# Reading an antibody interface with a Salinispora secreted protein

The starting design is an antibody Fv that sits against a secreted protein from Salinispora mainly through its light chain. Every structure and binding outcome here comes from computation, with nothing measured.

Target: MLLAATSVFAVALGFPGAAQADVVAQQNPDDVSIQSQDVWTEYWEGANLIGIGKFNADPVDAIPGDSIQACDYYPDGWRVEVRMDINPTGTWETDRVATTHGHKSPYCSPWEGGNLAEETPVLVKVCKVLDDSEEHCEDPVPGWA

Starting design: VH: QVQLQESGAEVMKPGASVKISCKATGYSITDYAMEWVKQRPGHGLEWIGEIKPSNGKTYYNEKFKGKATFTADTSSNTAYMQLSSLTSEDSAVYYCARRDGGMDYWGQGTTLTVSS VL: DIELTQSPATLSVTPGDSVSLSCRASQSIGNVLHWYQQKSHESPRLLIKYATYRESGIPSRFSGSGSGTDFTLSINSVETEDFGMYFCQQLSTKPFTFGGGTKLEIK

Backbone model:
Amino acid sequence: MLLAATSVFAVALGFPGAAQADVVAQQNPDDVSIQSQDVWTEYWEGANLIGIGKFNADPVDAIPGDSIQACDYYPDGWRVEVRMDINPTGTWETDRVATTHGHKSPYCSPWEGGNLAEETPVLVKVCKVLDDSEEHCEDPVPGWA
Amino acid sequence: QVQLQESGAEVMKPGASVKISCKATGYSITDYAMEWVKQRPGHGLEWIGEIKPSNGKTYYNEKFKGKATFTADTSSNTAYMQLSSLTSEDSAVYYCARRDGGMDYWGQGTTLTVSS
Amino acid sequence: DIELTQSPATLSVTPGDSVSLSCRASQSIGNVLHWYQQKSHESPRLLIKYATYRESGIPSRFSGSGSGTDFTLSINSVETEDFGMYFCQQLSTKPFTFGGGTKLEIK
């Protein structure tokens, strides 16, 4: 099964001079060997790591499978929010959220889980969020349950 | 079985340039940032910088700006580092490494010797 | 740049001993600290990421702890294959920096 979700458009609005998040994991739609794939996607501003979004496909020790976590590493009053689109169709739909809301950095949210069928495609993005009124997100990164 | 295979050892004269390759197998380089690290006896490990092959974006340690230049060829799944204006201070082992949070896979290292 | 100071520089131990290696950051880096092992004539090998998360395939005798500025790598019951260099690395702020290393050697 192939997922053709390699063309993801995200606009880093309102971030003059901010460094783009590093893309640490992507799925190539022509790679038929992919079984499951975690995501670690990072939000950077200049030289500073602001936050990380994680998707864990398979259980590892105490970390549940098919789950996401948001980590906030920078004390700037913004929260880090990780959003997941399950079975993406080309129009973004947030199906699952992990957030650092209400906590001072450094902080990682609980893992937000739920069972997904094996080989379920997902898109995961990390966002920096202020007051529910302003957000800046990195490009989504593909993963697989 | 992710593997990073670097080009072979180089012996160079001062003032020359060298280009070190890092070929990835077992994954697409467009999926992760590629890091470059220098190791010299007595100086430990130094981060040179990184390239994100998906979009060609680079970030250089200020210490290496003007010394190192990163490129990537996604069609051959290979990252490159060029070192220019070589001096004896550039004699070292150079590693490429994939970054997935930490640097989880490393090349075997390329030994560069610069001597007059 | 964030400086990482590792101590001790050298640990001489007998297989079966348990040891702790220290890494101290010049400013808070949260938990964005990784540990690597480098054996003679080999590339570094990732052991622990984000201070406490053991990488897949790493024996359970390795563990990490700490946050902020003080971090520890613990090896419970050292085996002969564990001798070599150990480096910490911070990824909180670019440039990424490594500690100077701790050499674990046989007594």

Numbering runs sequentially along each chain, without an antibody scheme. Light K49 and Y50 rest on target W40, light V32 on target L49 and Y73, and light K94 and F96 on target W44. Light N31 hydrogen-bonds to target Y73, and heavy R99 forms a salt bridge with target E42.

## Round 1

Problem: Will the target be bound less tightly after heavy A33->P and light L91->M?

Solution: No, about equally tightly, by prediction. Heavy position 33 has no lasting target contact either way, and light M91 only grazes target W44 and L49, as leucine does. The binder settles in a different pose, but the starting design is kept.

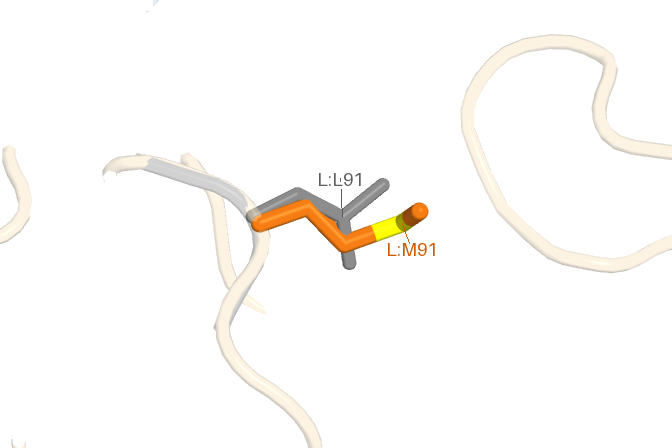
Light L91->M, with the old binder laid onto the new pose, shows the old side chain gray and the new orange; target residues, blue in close-ups, are too distant to appear. Throughout, dashed lines are the polar contacts of just the one model drawn; the description keeps to bonds found in a majority of the models.

## Round 2

Problem: Does binding survive heavy D31->Q and light K94->M intact?

Solution: No, predicted binding weakens sharply, and both are dropped. Heavy D31 has no stable contact, whereas light K94 lies against target W44 and A47 and shares a backbone hydrogen bond with A47. That makes the lysine the likelier cause, but the variant cannot be placed reliably and the substitutions are not separated.

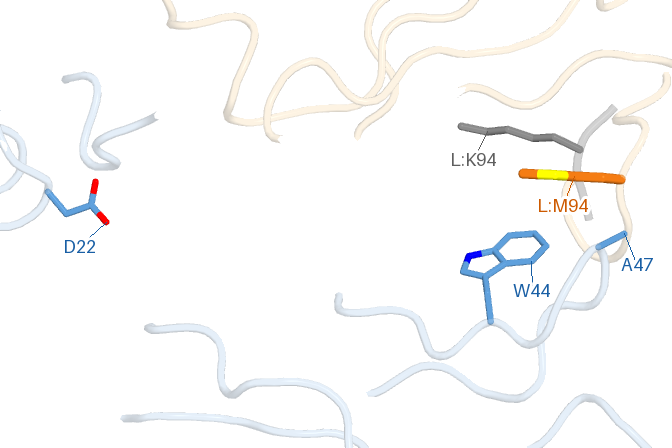
Light K94->M is shown with target D22, W44 and A47.

## Round 3

Problem: Does light S92->L do anything to binding at all?

Solution: Yes, it strengthens predicted binding and is carried forward. This CDR-L3 position keeps its backbone hydrogen bond to target L49, and leucine adds packing against L49 and Y73, plausibly covering nonpolar surface that serine leaves open. As the pose shifts, light Y53 gains a hydrogen bond to target K54, while light T93 stops resting on target A47.

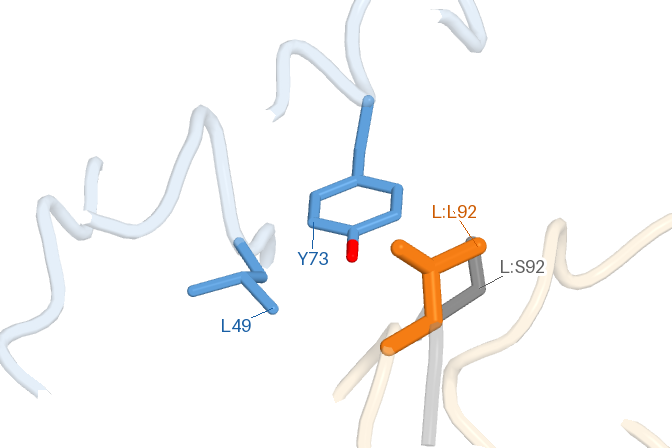
Light L92 replaces serine beside target L49 and Y73.

## Round 4

Problem: Is the target held less tightly after light K94->S?

Solution: Yes, far less tightly in the model, so lysine stays. No dependable pose emerges to show the new contacts. Serine is probably too short to replace the lysine's hydrocarbon stretch against target W44 and A47.

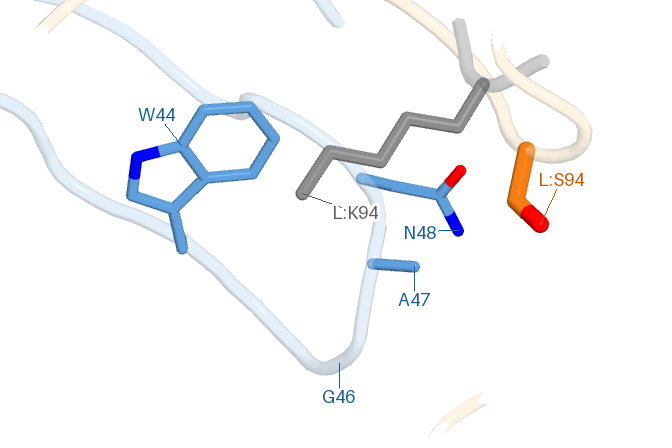
Light K94->S appears with target W44, G46, A47 and N48.

## Round 5

Problem: Does binding come through heavy Y59->T and light N31->M intact?

Solution: No, it is predicted to weaken, and neither is kept. Heavy Y59, in CDR-H2, leans on target A47, while light N31, in CDR-L1, both touches and hydrogen-bonds to target Y73. Neither replacement holds a contact, so either loss could be responsible.

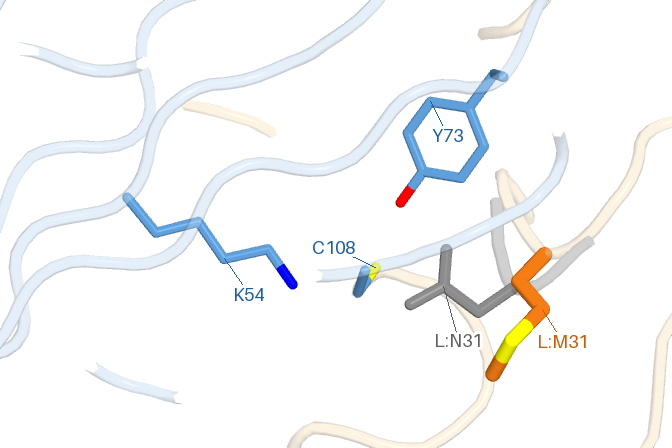
Light N31->M is drawn with target K54, Y73 and C108.

## Round 6

Problem: Does light Y53->F affect binding at all?

Solution: Not really, it is computed to be neutral, and tyrosine stays. The pose shifts, and this CDR-L2 ring still meets target W40 and I63 but loses its W111 contact and the hydrogen bond to K54. Those two interactions appear dispensable.

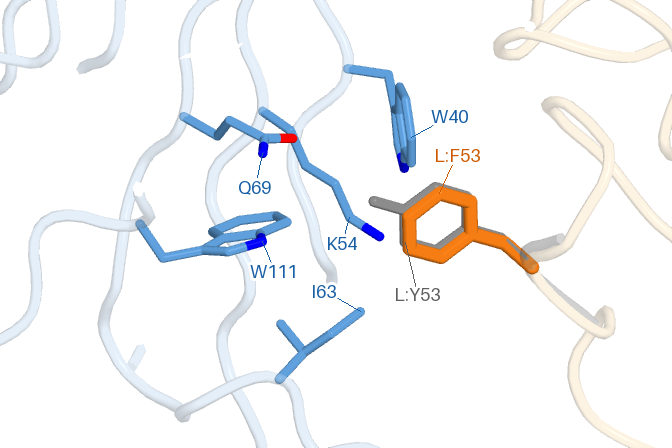
Light Y53->F is shown among target W40, K54, I63, Q69 and W111.

## Round 7

Problem: Will the grip on the target loosen after light K94->L?

Solution: Yes, the predicted grip loosens, and leucine is discarded. It preserves the packing and backbone hydrogen bond with target A47 but loses W44, and heavy Y59 also leaves A47. With methionine and serine faring poorly too, lysine seems particularly suited to lying against this tryptophan.

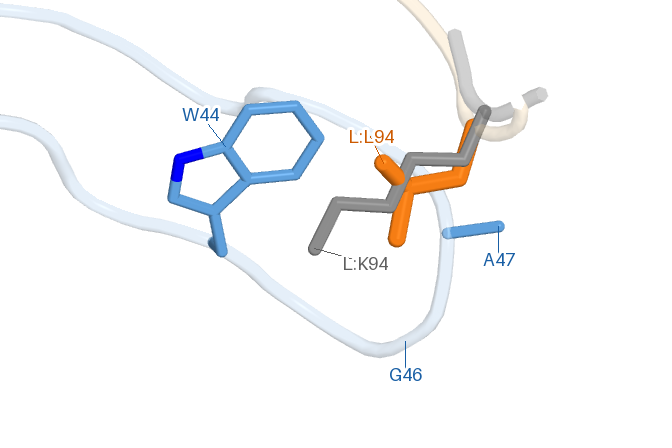
Light K94->L appears beside target W44, G46 and A47.

## Round 8

Problem: Does binding survive heavy Y27->T and light V32->M intact?

Solution: No, modelled binding weakens, and both are dropped. Heavy position 27 makes no lasting contact either way. Light M32 adds target I52 to valine's partners, L49 and Y73, but the pose moves and light Y53 loses its bond to target K54. Round 6 suggests that loss is tolerable, so the contacts leave this result unexplained.

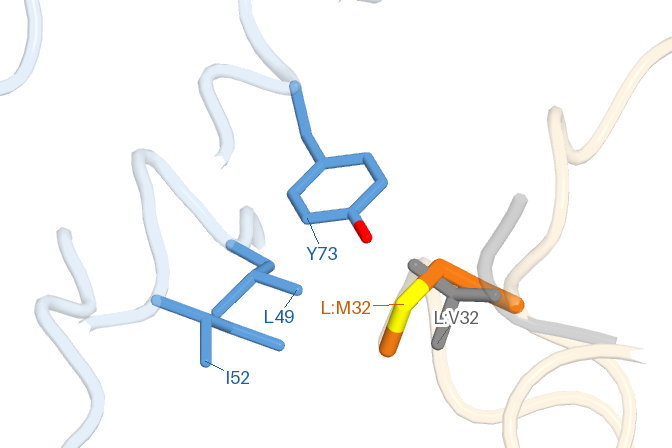
Light V32->M is drawn with target L49, I52 and Y73.

## Round 9

Problem: Does heavy G101->A make any difference to binding?

Solution: Yes, it is predicted to strengthen it, and joins the best design so far. The CDR-H3 glycine only brushes target E42, while alanine, in a shifted pose, rests on W40. The added methyl group probably supplies a useful nonpolar contact with that ring.

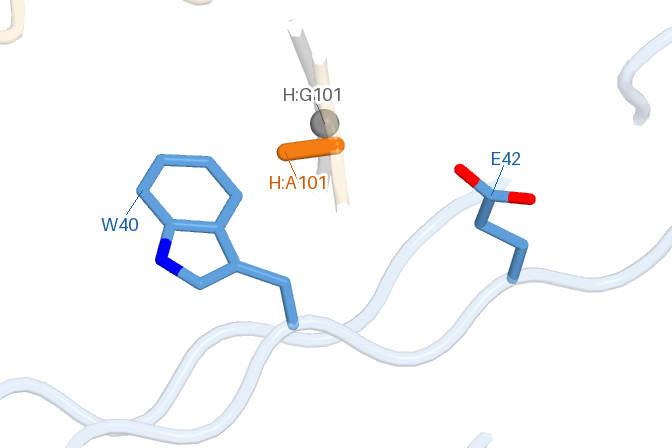
Heavy G101->A is shown with target W40 and E42.

## Round 10

Problem: Will the target be bound less tightly after light L91->I?

Solution: No, about equally tightly in the model, so leucine stays. The pose shifts and isoleucine skims target E42 as well as W44 and L49, but all these contacts remain marginal.

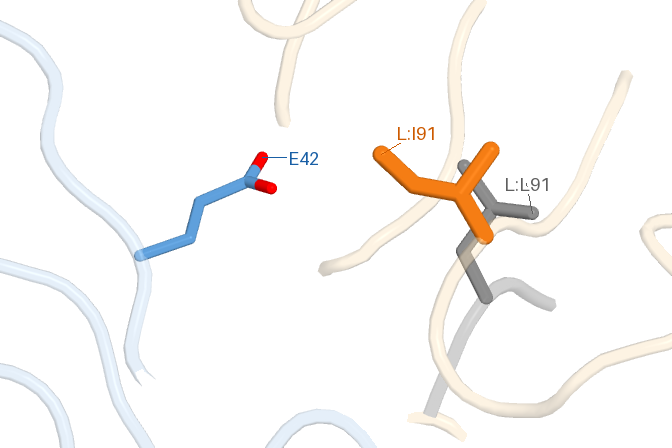
Light L91->I appears near target E42.

## Round 11

Problem: Is binding still intact after light N31->Y?

Solution: No, predicted binding falls steeply, and asparagine is retained. The variant has no trustworthy placement on the target. A bulky ring may not fit where the small amide hydrogen-bonds to target Y73, consistent with methionine losing that contact in round 5.

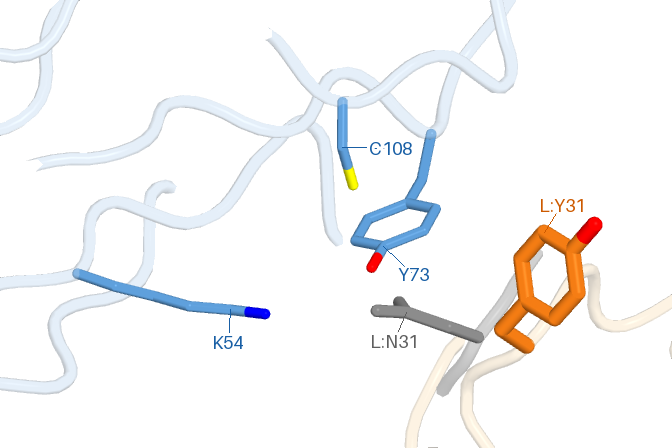
Light N31->Y is drawn with target K54, Y73 and C108.

## Round 12

Problem: Does light G30->S do anything to binding?

Solution: Yes, computed binding strengthens, and serine is carried forward. The CDR-L1 glycine hardly reaches target Y73 and P106, whereas serine nestles against both as the pose adjusts. A small side chain seems to fill a gap between the loop and these rings.

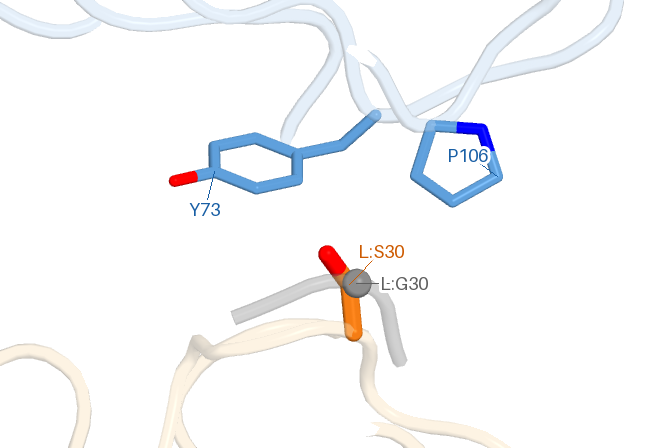
Light G30->S is shown beside target Y73 and P106.

## Round 13

Problem: Is the target held less tightly after light L91->G?

Solution: No, it is expected to be held about as tightly, and leucine stays. Contact with target W44 and L49 remains faint, while the shifted pose lets light Y50 hydrogen-bond to target E42. Unless that bond masks a loss, the side chain at light 91 contributes little.

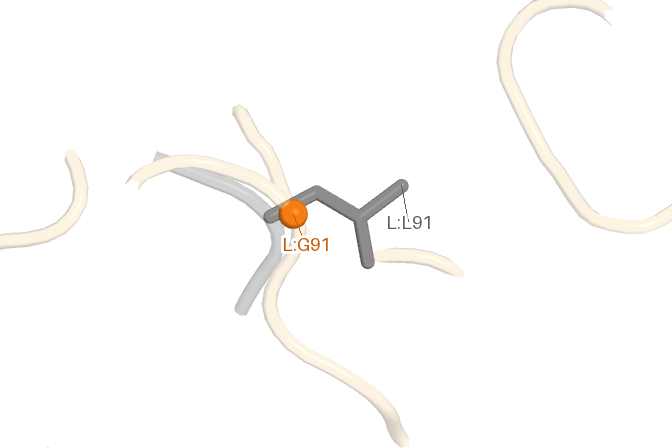
Light L91->G is shown with no target residue close enough to draw.

## Round 14

Problem: Does binding survive heavy T30->I intact?

Solution: Yes, essentially intact by prediction, and the best design so far is unchanged. Although the pose shifts, neither residue at this CDR-H1 position engages the target consistently, which probably explains the indifference.

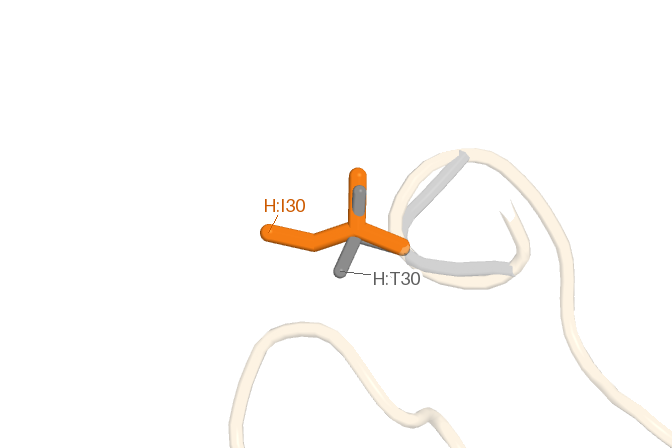
Heavy T30->I is shown with the old binder laid onto the new pose and no target residue in range.

## Round 15

Problem: Do heavy A33->P and light N31->D change binding at all?

Solution: Yes, together they strengthen predicted binding, and both are kept. Heavy P33 still has no stable target contact, and light D31, similar in size to asparagine, preserves the hydrogen bond and packing with target Y73. The new charge or a stiffer heavy loop might help, but the contacts do not explain the gain, and neither substitution is tested alone.

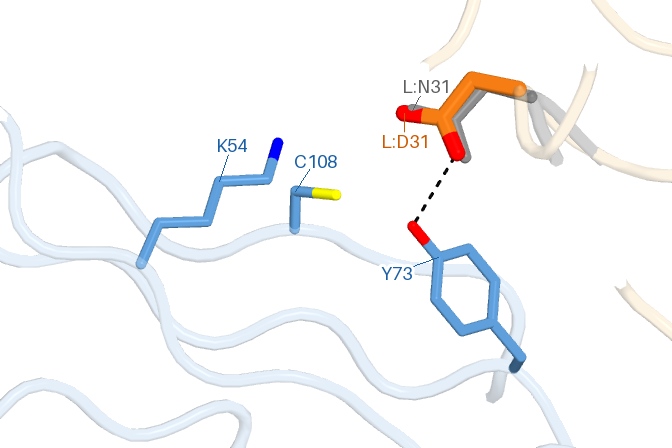
Light N31->D appears with target K54, Y73 and C108.

## The best design and what the target wants

The best design overall comes from round 15 and carries heavy A33->P and G101->A with light G30->S, N31->D and S92->L. Its predicted binding is far better than the starting design's, and its interface is modelled with confidence.

Final design: VH: QVQLQESGAEVMKPGASVKISCKATGYSITDYPMEWVKQRPGHGLEWIGEIKPSNGKTYYNEKFKGKATFTADTSSNTAYMQLSSLTSEDSAVYYCARRDAGMDYWGQGTTLTVSS VL: DIELTQSPATLSVTPGDSVSLSCRASQSISDVLHWYQQKSHESPRLLIKYATYRESGIPSRFSGSGSGTDFTLSINSVETEDFGMYFCQQLLTKPFTFGGGTKLEIK

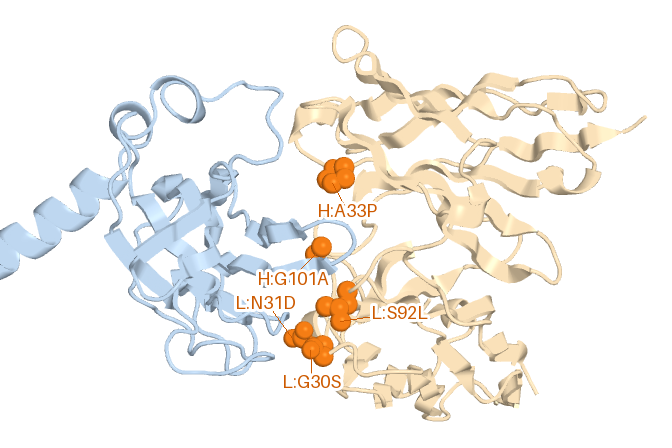
The final complex shows the target pale blue, the binder pale orange and the side chains that differ from the start as orange spheres.

The predictions favor close coverage of the target's aromatic residues. Around target Y73, they favor serine at light 30, a small hydrogen-bonding residue at light 31 and leucine at light 92, with valine retained at light 32. Target W40 is covered by heavy A101 and light K49, Y50 and Y53, the last of which tolerates phenylalanine. Target W44 meets light K94 and F96. Backbone hydrogen bonds to target A47 and L49, heavy Y59 against A47 and the salt bridge from heavy R99 to target E42 persist in the final design, though none is tested in isolation.

The predictions argue against replacing light K94 or putting a bulky residue at light 31, and give little reason to vary light 91 or heavy 30. The clearest predicted gains come from modestly enlarging small residues that already lie beside the target's rings.